Scientist: The target is a ribbon-helix-helix domain-containing protein from a Gammaproteobacteria bacterium.

Target sequence: MTKRSSEKTETAVAEAKRSPHTIRFFDPEWERIEKFAEARGLAPAEYVRSATLSAVVDNGVSVAELAQFIERTFRATYMLASRMRNEMLEAGEQDELDTLVADARWVQQKIQRPASE

Starting minibinder: MRRRRRRREEEDREMLEAFEEYFSDNRELRRLVKQLLEQLKNDPNTPPETVEAVKELIRALDEAYEFIYSLYKEFKRRVRRRRRRQ

Predicted structure:
Amino acid sequence: MTKRSSEKTETAVAEAKRSPHTIRFFDPEWERIEKFAEARGLAPAEYVRSATLSAVVDNGVSVAELAQFIERTFRATYMLASRMRNEMLEAGEQDELDTLVADARWVQQKIQRPASE
Amino acid sequence: MRRRRRRREEEDREMLEAFEEYFSDNRELRRLVKQLLEQLKNDPNTPPETVEAVKELIRALDEAYEFIYSLYKEFKRRVRRRRRRQ
């Protein structure tokens, strides 16, 4: 029987005081920040702090490069399915084509989010 | 005609190469998304729903791989049938 010591439960380290820091924004910049924060249920200042702290972490994965790679890969899925569809149509294989179309739509639906929920 | 047959063989080779490129790209993308997932799971600022969305992306990549692999098998079967008629 394994026992865990609940005495090792760590109380949050004594809270270091946050000191104020001031950053100036043009009004349109701040308005955009307010919209993003509201969408996330955060106060604007908390949104800025969280986003900035996340940005200073270098994880080696570029979101922009990843997004391009995702788009390229799923465009290739569509292209390969379309070329195979054309092959089946030329051979007169309607039943196999109906199956292919159903499979492609199912995969596409799994990747896409509904446009508005 | 001999010109028609040569053109079909070239198209078949290009299609097989496109399949192989897709599998290579899908595997590399999956690796990168898994790396991102581990980073996000360890980041306290990441909302849980973001972590779940990335998990769903990995599942979608796997399902797309399986779908394209089934098409690849069928395409290879068709290429073999064309070669037997030669």

Colleague: All structures and binding outcomes here are computed predictions, not measurements.

Scientist: What does the binder swap Asp25→Trp do?

Colleague: Predicted binding is weaker. Asp25, in the binder's first helix, lies against target Phe69. With tryptophan there is no reliable pose, so poor fit of the bulky ring is only a guess.

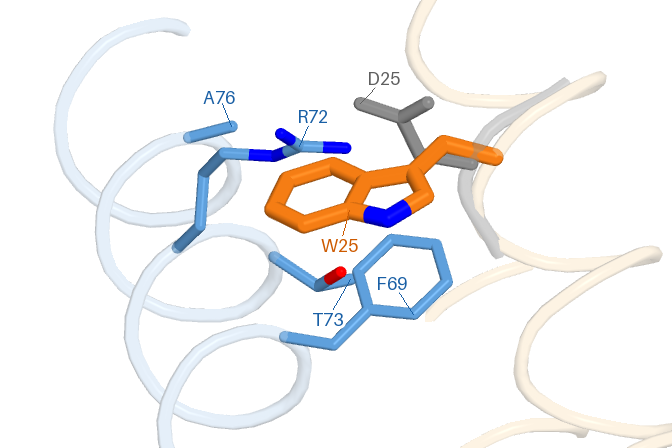
Asp25→Trp overlaid on the earlier pose near target Phe69 and Arg72, with the old side chain gray, the new orange and target residues blue. These views use one predicted model apiece and draw its polar contacts as dashes; the text follows the consensus of the predictions, so the two can differ.

Scientist: How about Phe19→Ile, Phe67→Val and Phe75→Met?

Colleague: That candidate scores below the starting design and has no dependable pose. The three rings cover target Leu80, the patch around Leu100 and Ala104, and Met84, respectively. Losing hydrophobic coverage may hurt, but no single swap can be blamed.

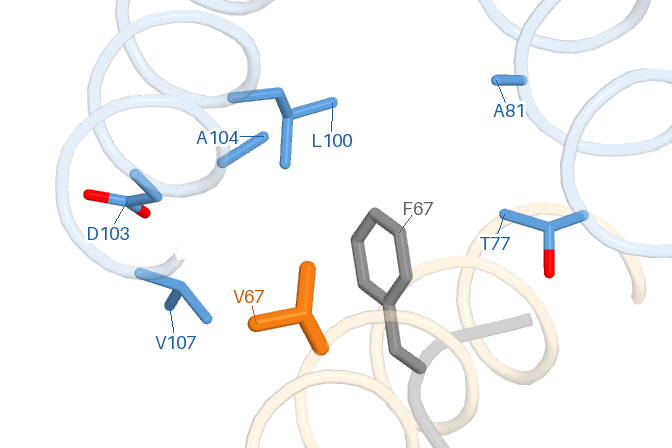
Phe67→Val near target Ala81, Leu100 and Ala104.

Scientist: And Ala60→Ser with Glu63→Ala?

Colleague: Predicted affinity rises, making this the current lead. In the second helix, Ser60 adds a hydroxyl that hydrogen-bonds to target Gln112, while position 63 moves from target Trp106 to Gln108 and Ile111. Binder Leu57 and Leu61 lose contacts, so the helix may be settling differently. Both swaps carry forward.

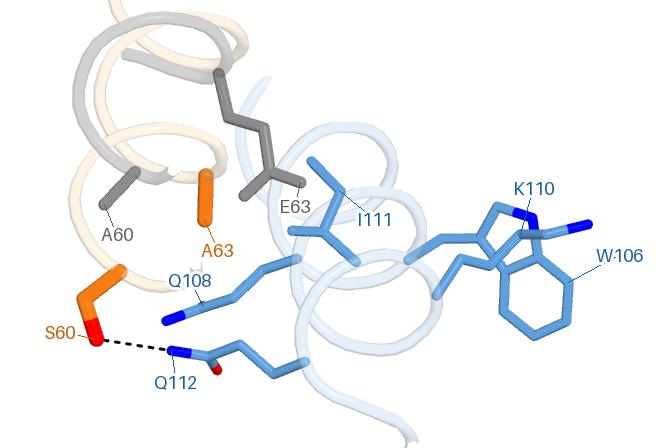
Glu63→Ala and Ala60→Ser near target Trp106, Gln108, Ile111 and Gln112.

Scientist: What about Glu28→Lys, Leu57→Phe and Glu74→Val?

Colleague: Predicted binding is stronger, and all three enter the current lead. Position 28 stays against target Phe69, and Phe57 reaches target Ile70. Val74 keeps contact with target Met84 and Met88 while removing a negative charge near target Glu93. Salt bridges also appear from binder Arg77 to target Glu93 and Glu96, and from binder Glu21 to target Arg72. Relieved repulsion is plausible, though not isolated.

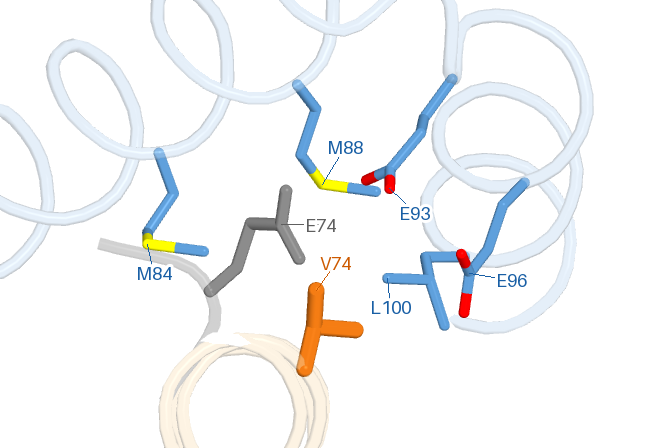
Glu74→Val near target Met84, Met88, Glu93 and Glu96.

Scientist: How do Ala18→Val and Leu32→Trp fare?

Colleague: Predicted affinity falls sharply. Both are in the first helix. Val18 makes fuller contact with target Met79 and Leu80, but Trp32 trades leucine's contacts with target Glu65, Leu66 and Phe69 for Val61. The ring may be too large for leucine's place.

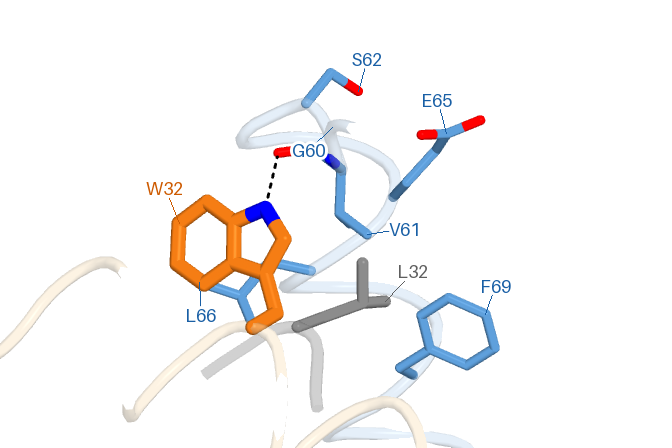
Leu32→Trp near target Val61, Glu65, Leu66 and Phe69.

Scientist: And Leu32→Lys with Arg77→Ala?

Colleague: The predicted effect is negative. Lys32 retains only target Phe69, and Ala77 cannot make arginine's salt bridges to target Glu93 and Glu96. Binder Glu21 loses its bridge too. Lost packing and lost charge pairing could both matter.

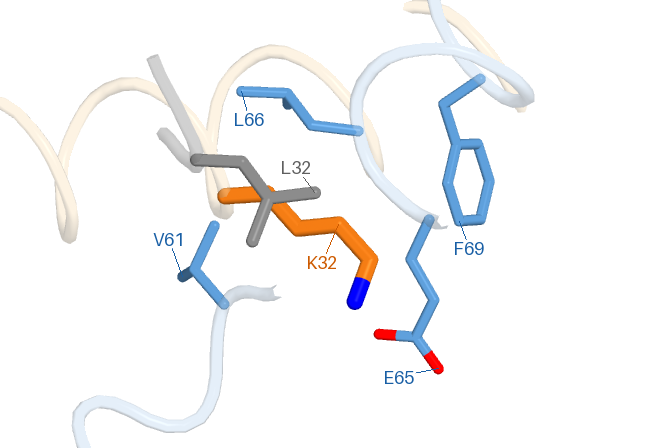
Leu32→Lys near target Glu65, Leu66 and Phe69.

Scientist: What happens with Leu36→Met and Phe67→Leu?

Colleague: This scores below the current lead. Met36 reaches target Val61 and Leu66, which leucine only grazes. But where Phe67 spans target Leu100, Val101 and Ala104, Leu67 keeps just Ala104. That reduced coverage is the likelier cost.

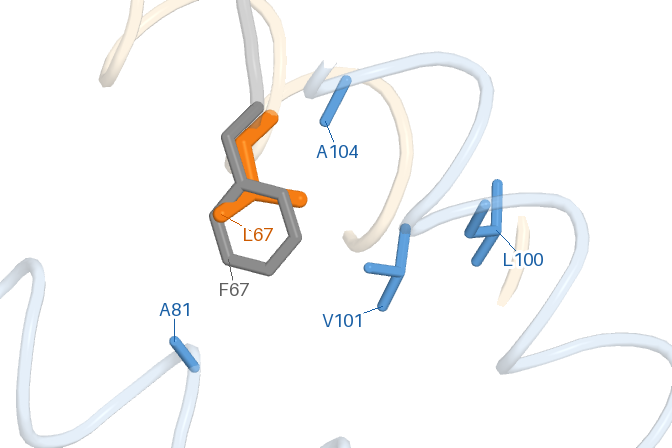
Phe67→Leu near target Leu100, Val101 and Ala104.

Scientist: What does Ala18→Val do alone?

Colleague: Predicted affinity is about unchanged, so Ala18 stays. Valine again touches target Met79 and Leu80, without evident benefit. That points to Trp32 as the main cause of the earlier pair's large drop.

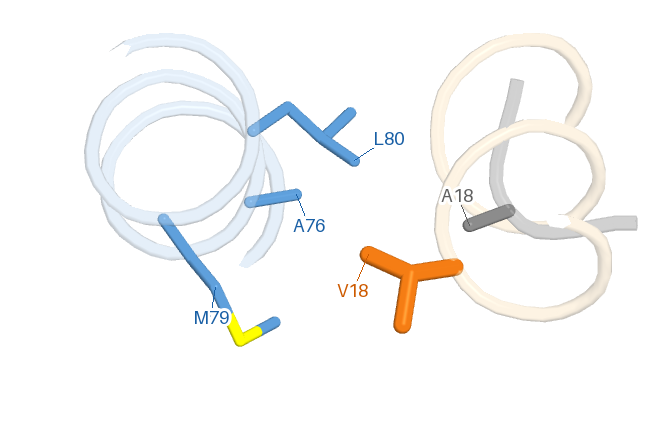
Ala18→Val near target Met79 and Leu80.

Scientist: How about Glu21→Tyr, Leu71→Phe and Arg77→Lys?

Colleague: Predicted affinity is lower. Phe71 extends beyond target Ala81 and Met84 to Met88, Leu97 and Leu100. However, Tyr21 gives up the salt bridge to target Arg72, and Lys77 loses both of arginine's bridges. A positive charge alone may not replace arginine's reach and broad hydrogen-bonding tip.

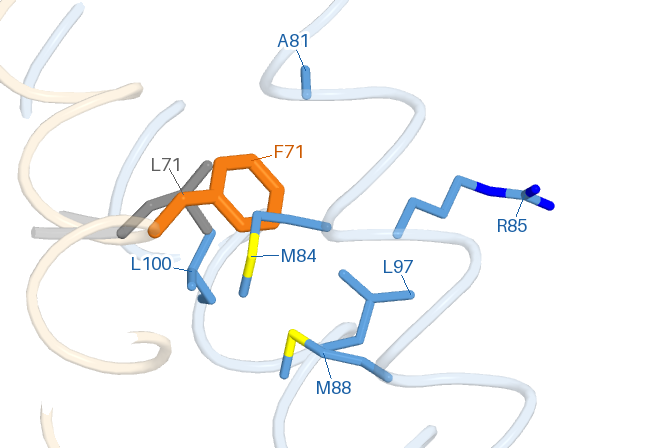
Leu71→Phe near target Ala81, Met84, Met88, Leu97 and Leu100.

Scientist: And Phe57→His, Leu61→Pro and Ala63→Leu?

Colleague: Predicted binding weakens. His57 loses target Ile70, and neither Pro61 nor Leu63 finds a lasting contact. Proline lacks the backbone NH that a helix uses for hydrogen bonding, so it may also distort the second helix.

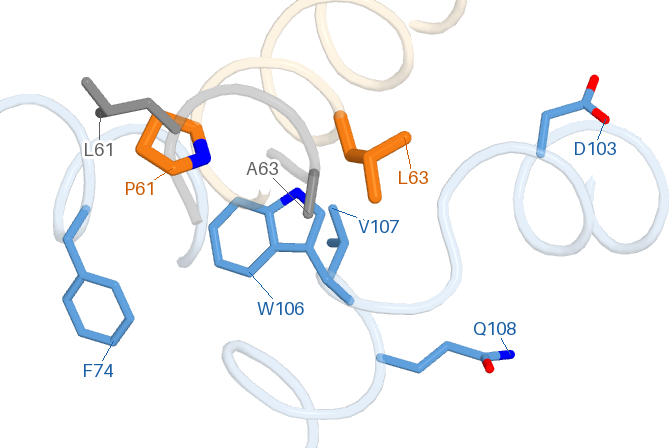
Ala63→Leu and Leu61→Pro near target Phe74, Trp106 and Val107.

Scientist: What does Leu29→Thr do?

Colleague: It scores level with the current lead and is not kept. Leucine sits against target Phe69, Ile70 and Thr73. Threonine still touches the first two and hydrogen-bonds to Thr73 and the Phe69 backbone, perhaps compensating for its smaller hydrophobic surface.

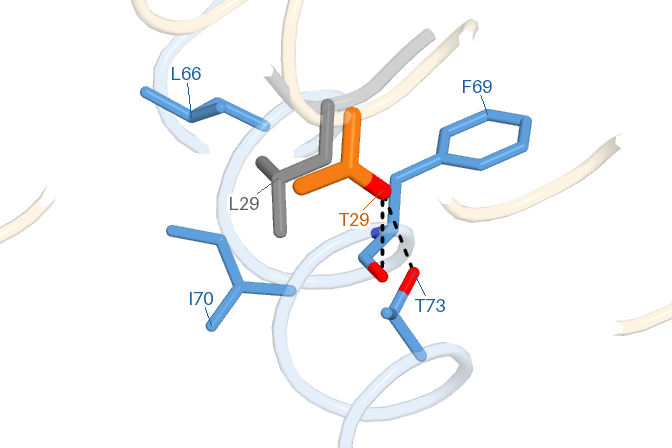
Leu29→Thr near target Phe69, Ile70 and Thr73.

Scientist: What about Thr46→Ser and Phe75→His?

Colleague: The predicted effect is neutral, so neither is adopted. Thr46, in the binder's loop, has only a glancing contact with target Arg40 to lose. His75 rests on target Met84 as phenylalanine does, suggesting that a more polar ring can serve there.

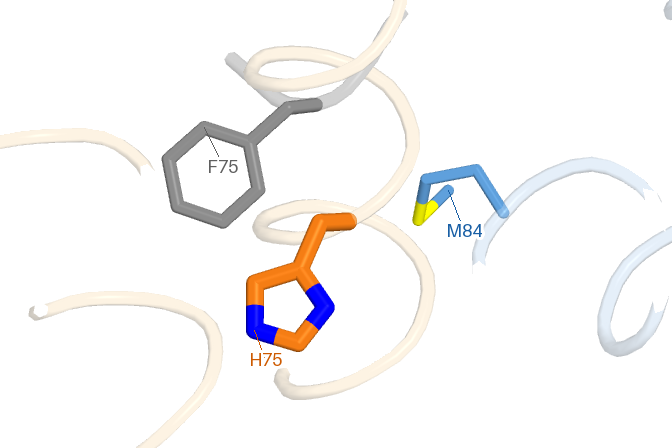
Phe75→His beside target Met84.

Scientist: How do Tyr22→Glu, Leu29→Ile and Asn45→Leu fare?

Colleague: Predicted binding is much weaker. Ile29 keeps leucine's partners, and Leu45 in the loop gains contacts with target Arg40, Tyr47, Ser50 and Ala51. Glu22 hydrogen-bonds to target Thr77 but loses tyrosine's contacts with target Thr73 and Leu80. Replacing a ring with a charge on this largely nonpolar surface is my main suspect, though it is not tested alone.

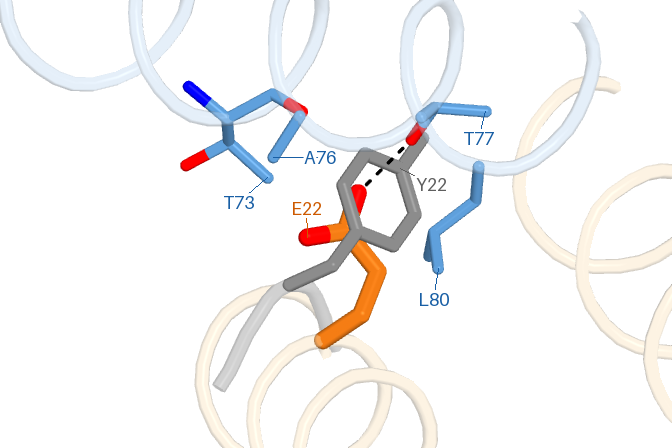
Tyr22→Glu near target Thr73, Ala76, Thr77 and Leu80.

Scientist: And Leu36→Trp, Glu66→Phe and Phe67→Leu?

Colleague: Predicted affinity holds about steady, and the current lead stands. Leu67 again keeps only target Ala104. Phe66, though, covers target Asp103, Ala104 and Val107, where glutamate hardly makes contact, and Trp36 lies against target Val61 and Leu66. These additions may offset the missing ring at 67.

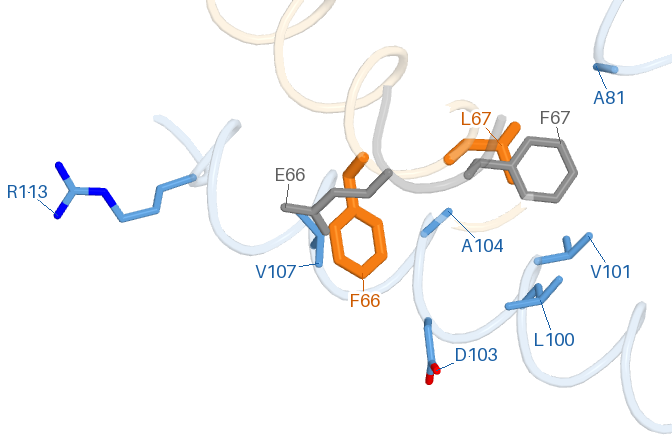
Phe67→Leu and Glu66→Phe near target Leu100, Asp103, Ala104 and Val107.

Scientist: What happens with Leu32→His, Lys34→Met and Pro44→Leu?

Colleague: The candidate scores below the current lead. His32 touches target Val61 and Phe69 but loses Glu65 and Leu66. Position 34 has no stable contact either way. In the loop, Leu44 loses proline's backbone hydrogen bonds to target Arg40 and Tyr47 and its packing against Tyr47 and Ala51. The losses at 32 and 44 could each contribute.

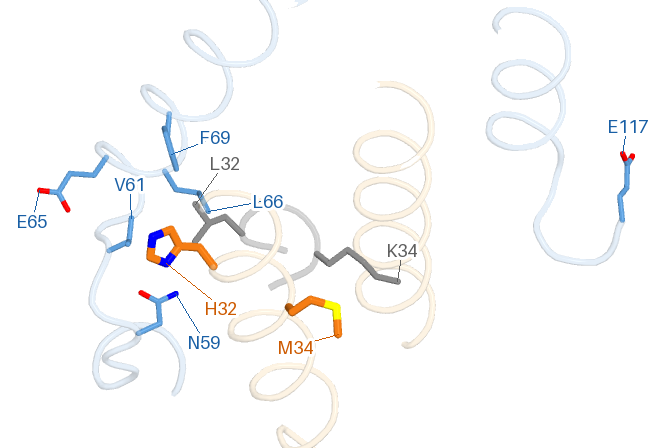
Leu32→His and Lys34→Met near target Val61, Glu65, Leu66 and Phe69.

Scientist: What does Phe19→Leu do?

Colleague: Predicted affinity is far lower, and no reliable pose emerges. Phe19 covers target Leu80 and Met84. Leucine is also hydrophobic, so the ring's size and shape seem to matter, which fits the earlier drop with Ile19 among the swaps.

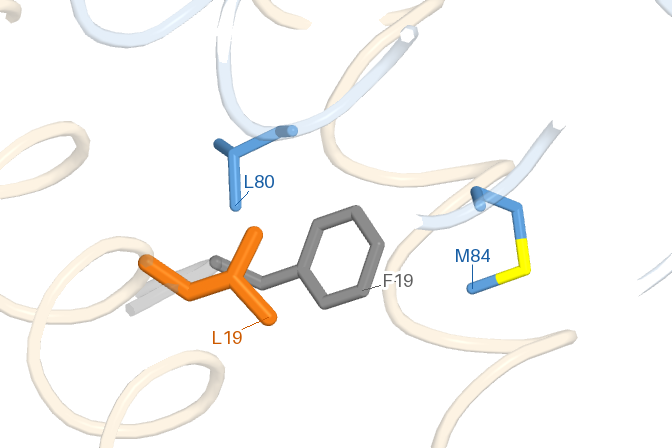
Phe19→Leu near target Leu80 and Met84.

Scientist: And Glu56→Arg?

Colleague: The predicted effect is positive, so this becomes the current lead. Arg56, in the second helix, keeps contact with target Ile111 but loses glutamate's hydrogen bond to target Gln112. Binder Ser60 gains hydrogen bonds to target Gln108, while binder Phe57 leaves target Ile70. Arginine forms no salt bridge, so its own contacts don't explain the gain; a small shift of the helix might.

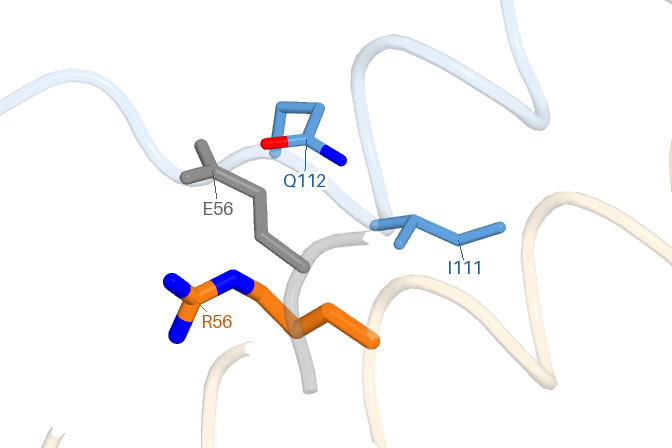
Glu56→Arg near target Ile111 and Gln112.

Scientist: Which design is best overall?

Colleague: That one, carrying Glu28→Lys, Glu56→Arg, Leu57→Phe, Ala60→Ser, Glu63→Ala and Glu74→Val. Its predicted binding is far stronger than the starting design's, with a confidently modelled interface.

Final sequence: MRRRRRRREEEDREMLEAFEEYFSDNRKLRRLVKQLLEQLKNDPNTPPETVEAVKRFIRSLDAAYEFIYSLYKVFKRRVRRRRRRQ

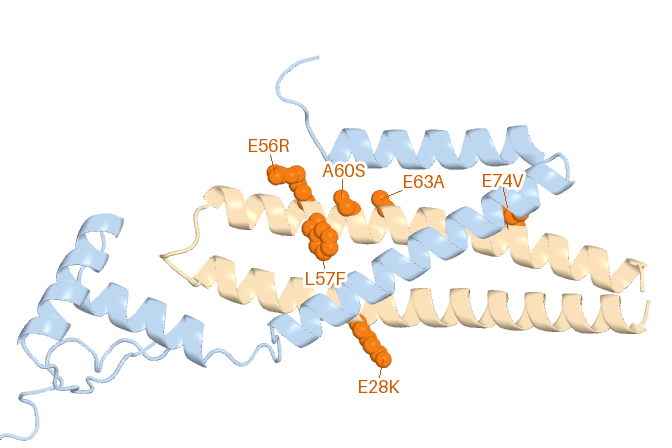
The final complex, with the target pale blue, the binder pale orange and side chains that differ from the start as orange spheres.

Scientist: What does this target want from a binder?

Colleague: The predictions favor hydrophobic coverage from both binder helices. Phe19 on target Leu80 and Met84 has the clearest support, with Met15 and Tyr22 alongside. Leu32 suits target Leu66 and Phe69, Phe67 covers target Leu100 to Ala104, and Leu71 and Val74 meet target Met84. Threonine at 29 and histidine at 75 appear tolerated.

Around that core, they favor complementary polar groups: binder Glu21 and Asp25 facing target Arg72, binder Arg77, Arg78 and Arg81 facing the acidic patch of target Glu87, Glu93 and Glu96, and binder Ser60 facing target Gln108. Arginine is preferred to glutamate at 56.

They disfavor shrinking Phe19 and putting tryptophan at 25 or, probably, 32. Combined swaps also suggest avoiding a negative charge at 22 or 74, proline within the second helix, loss of Arg77, and a smaller residue at 67 without added packing elsewhere.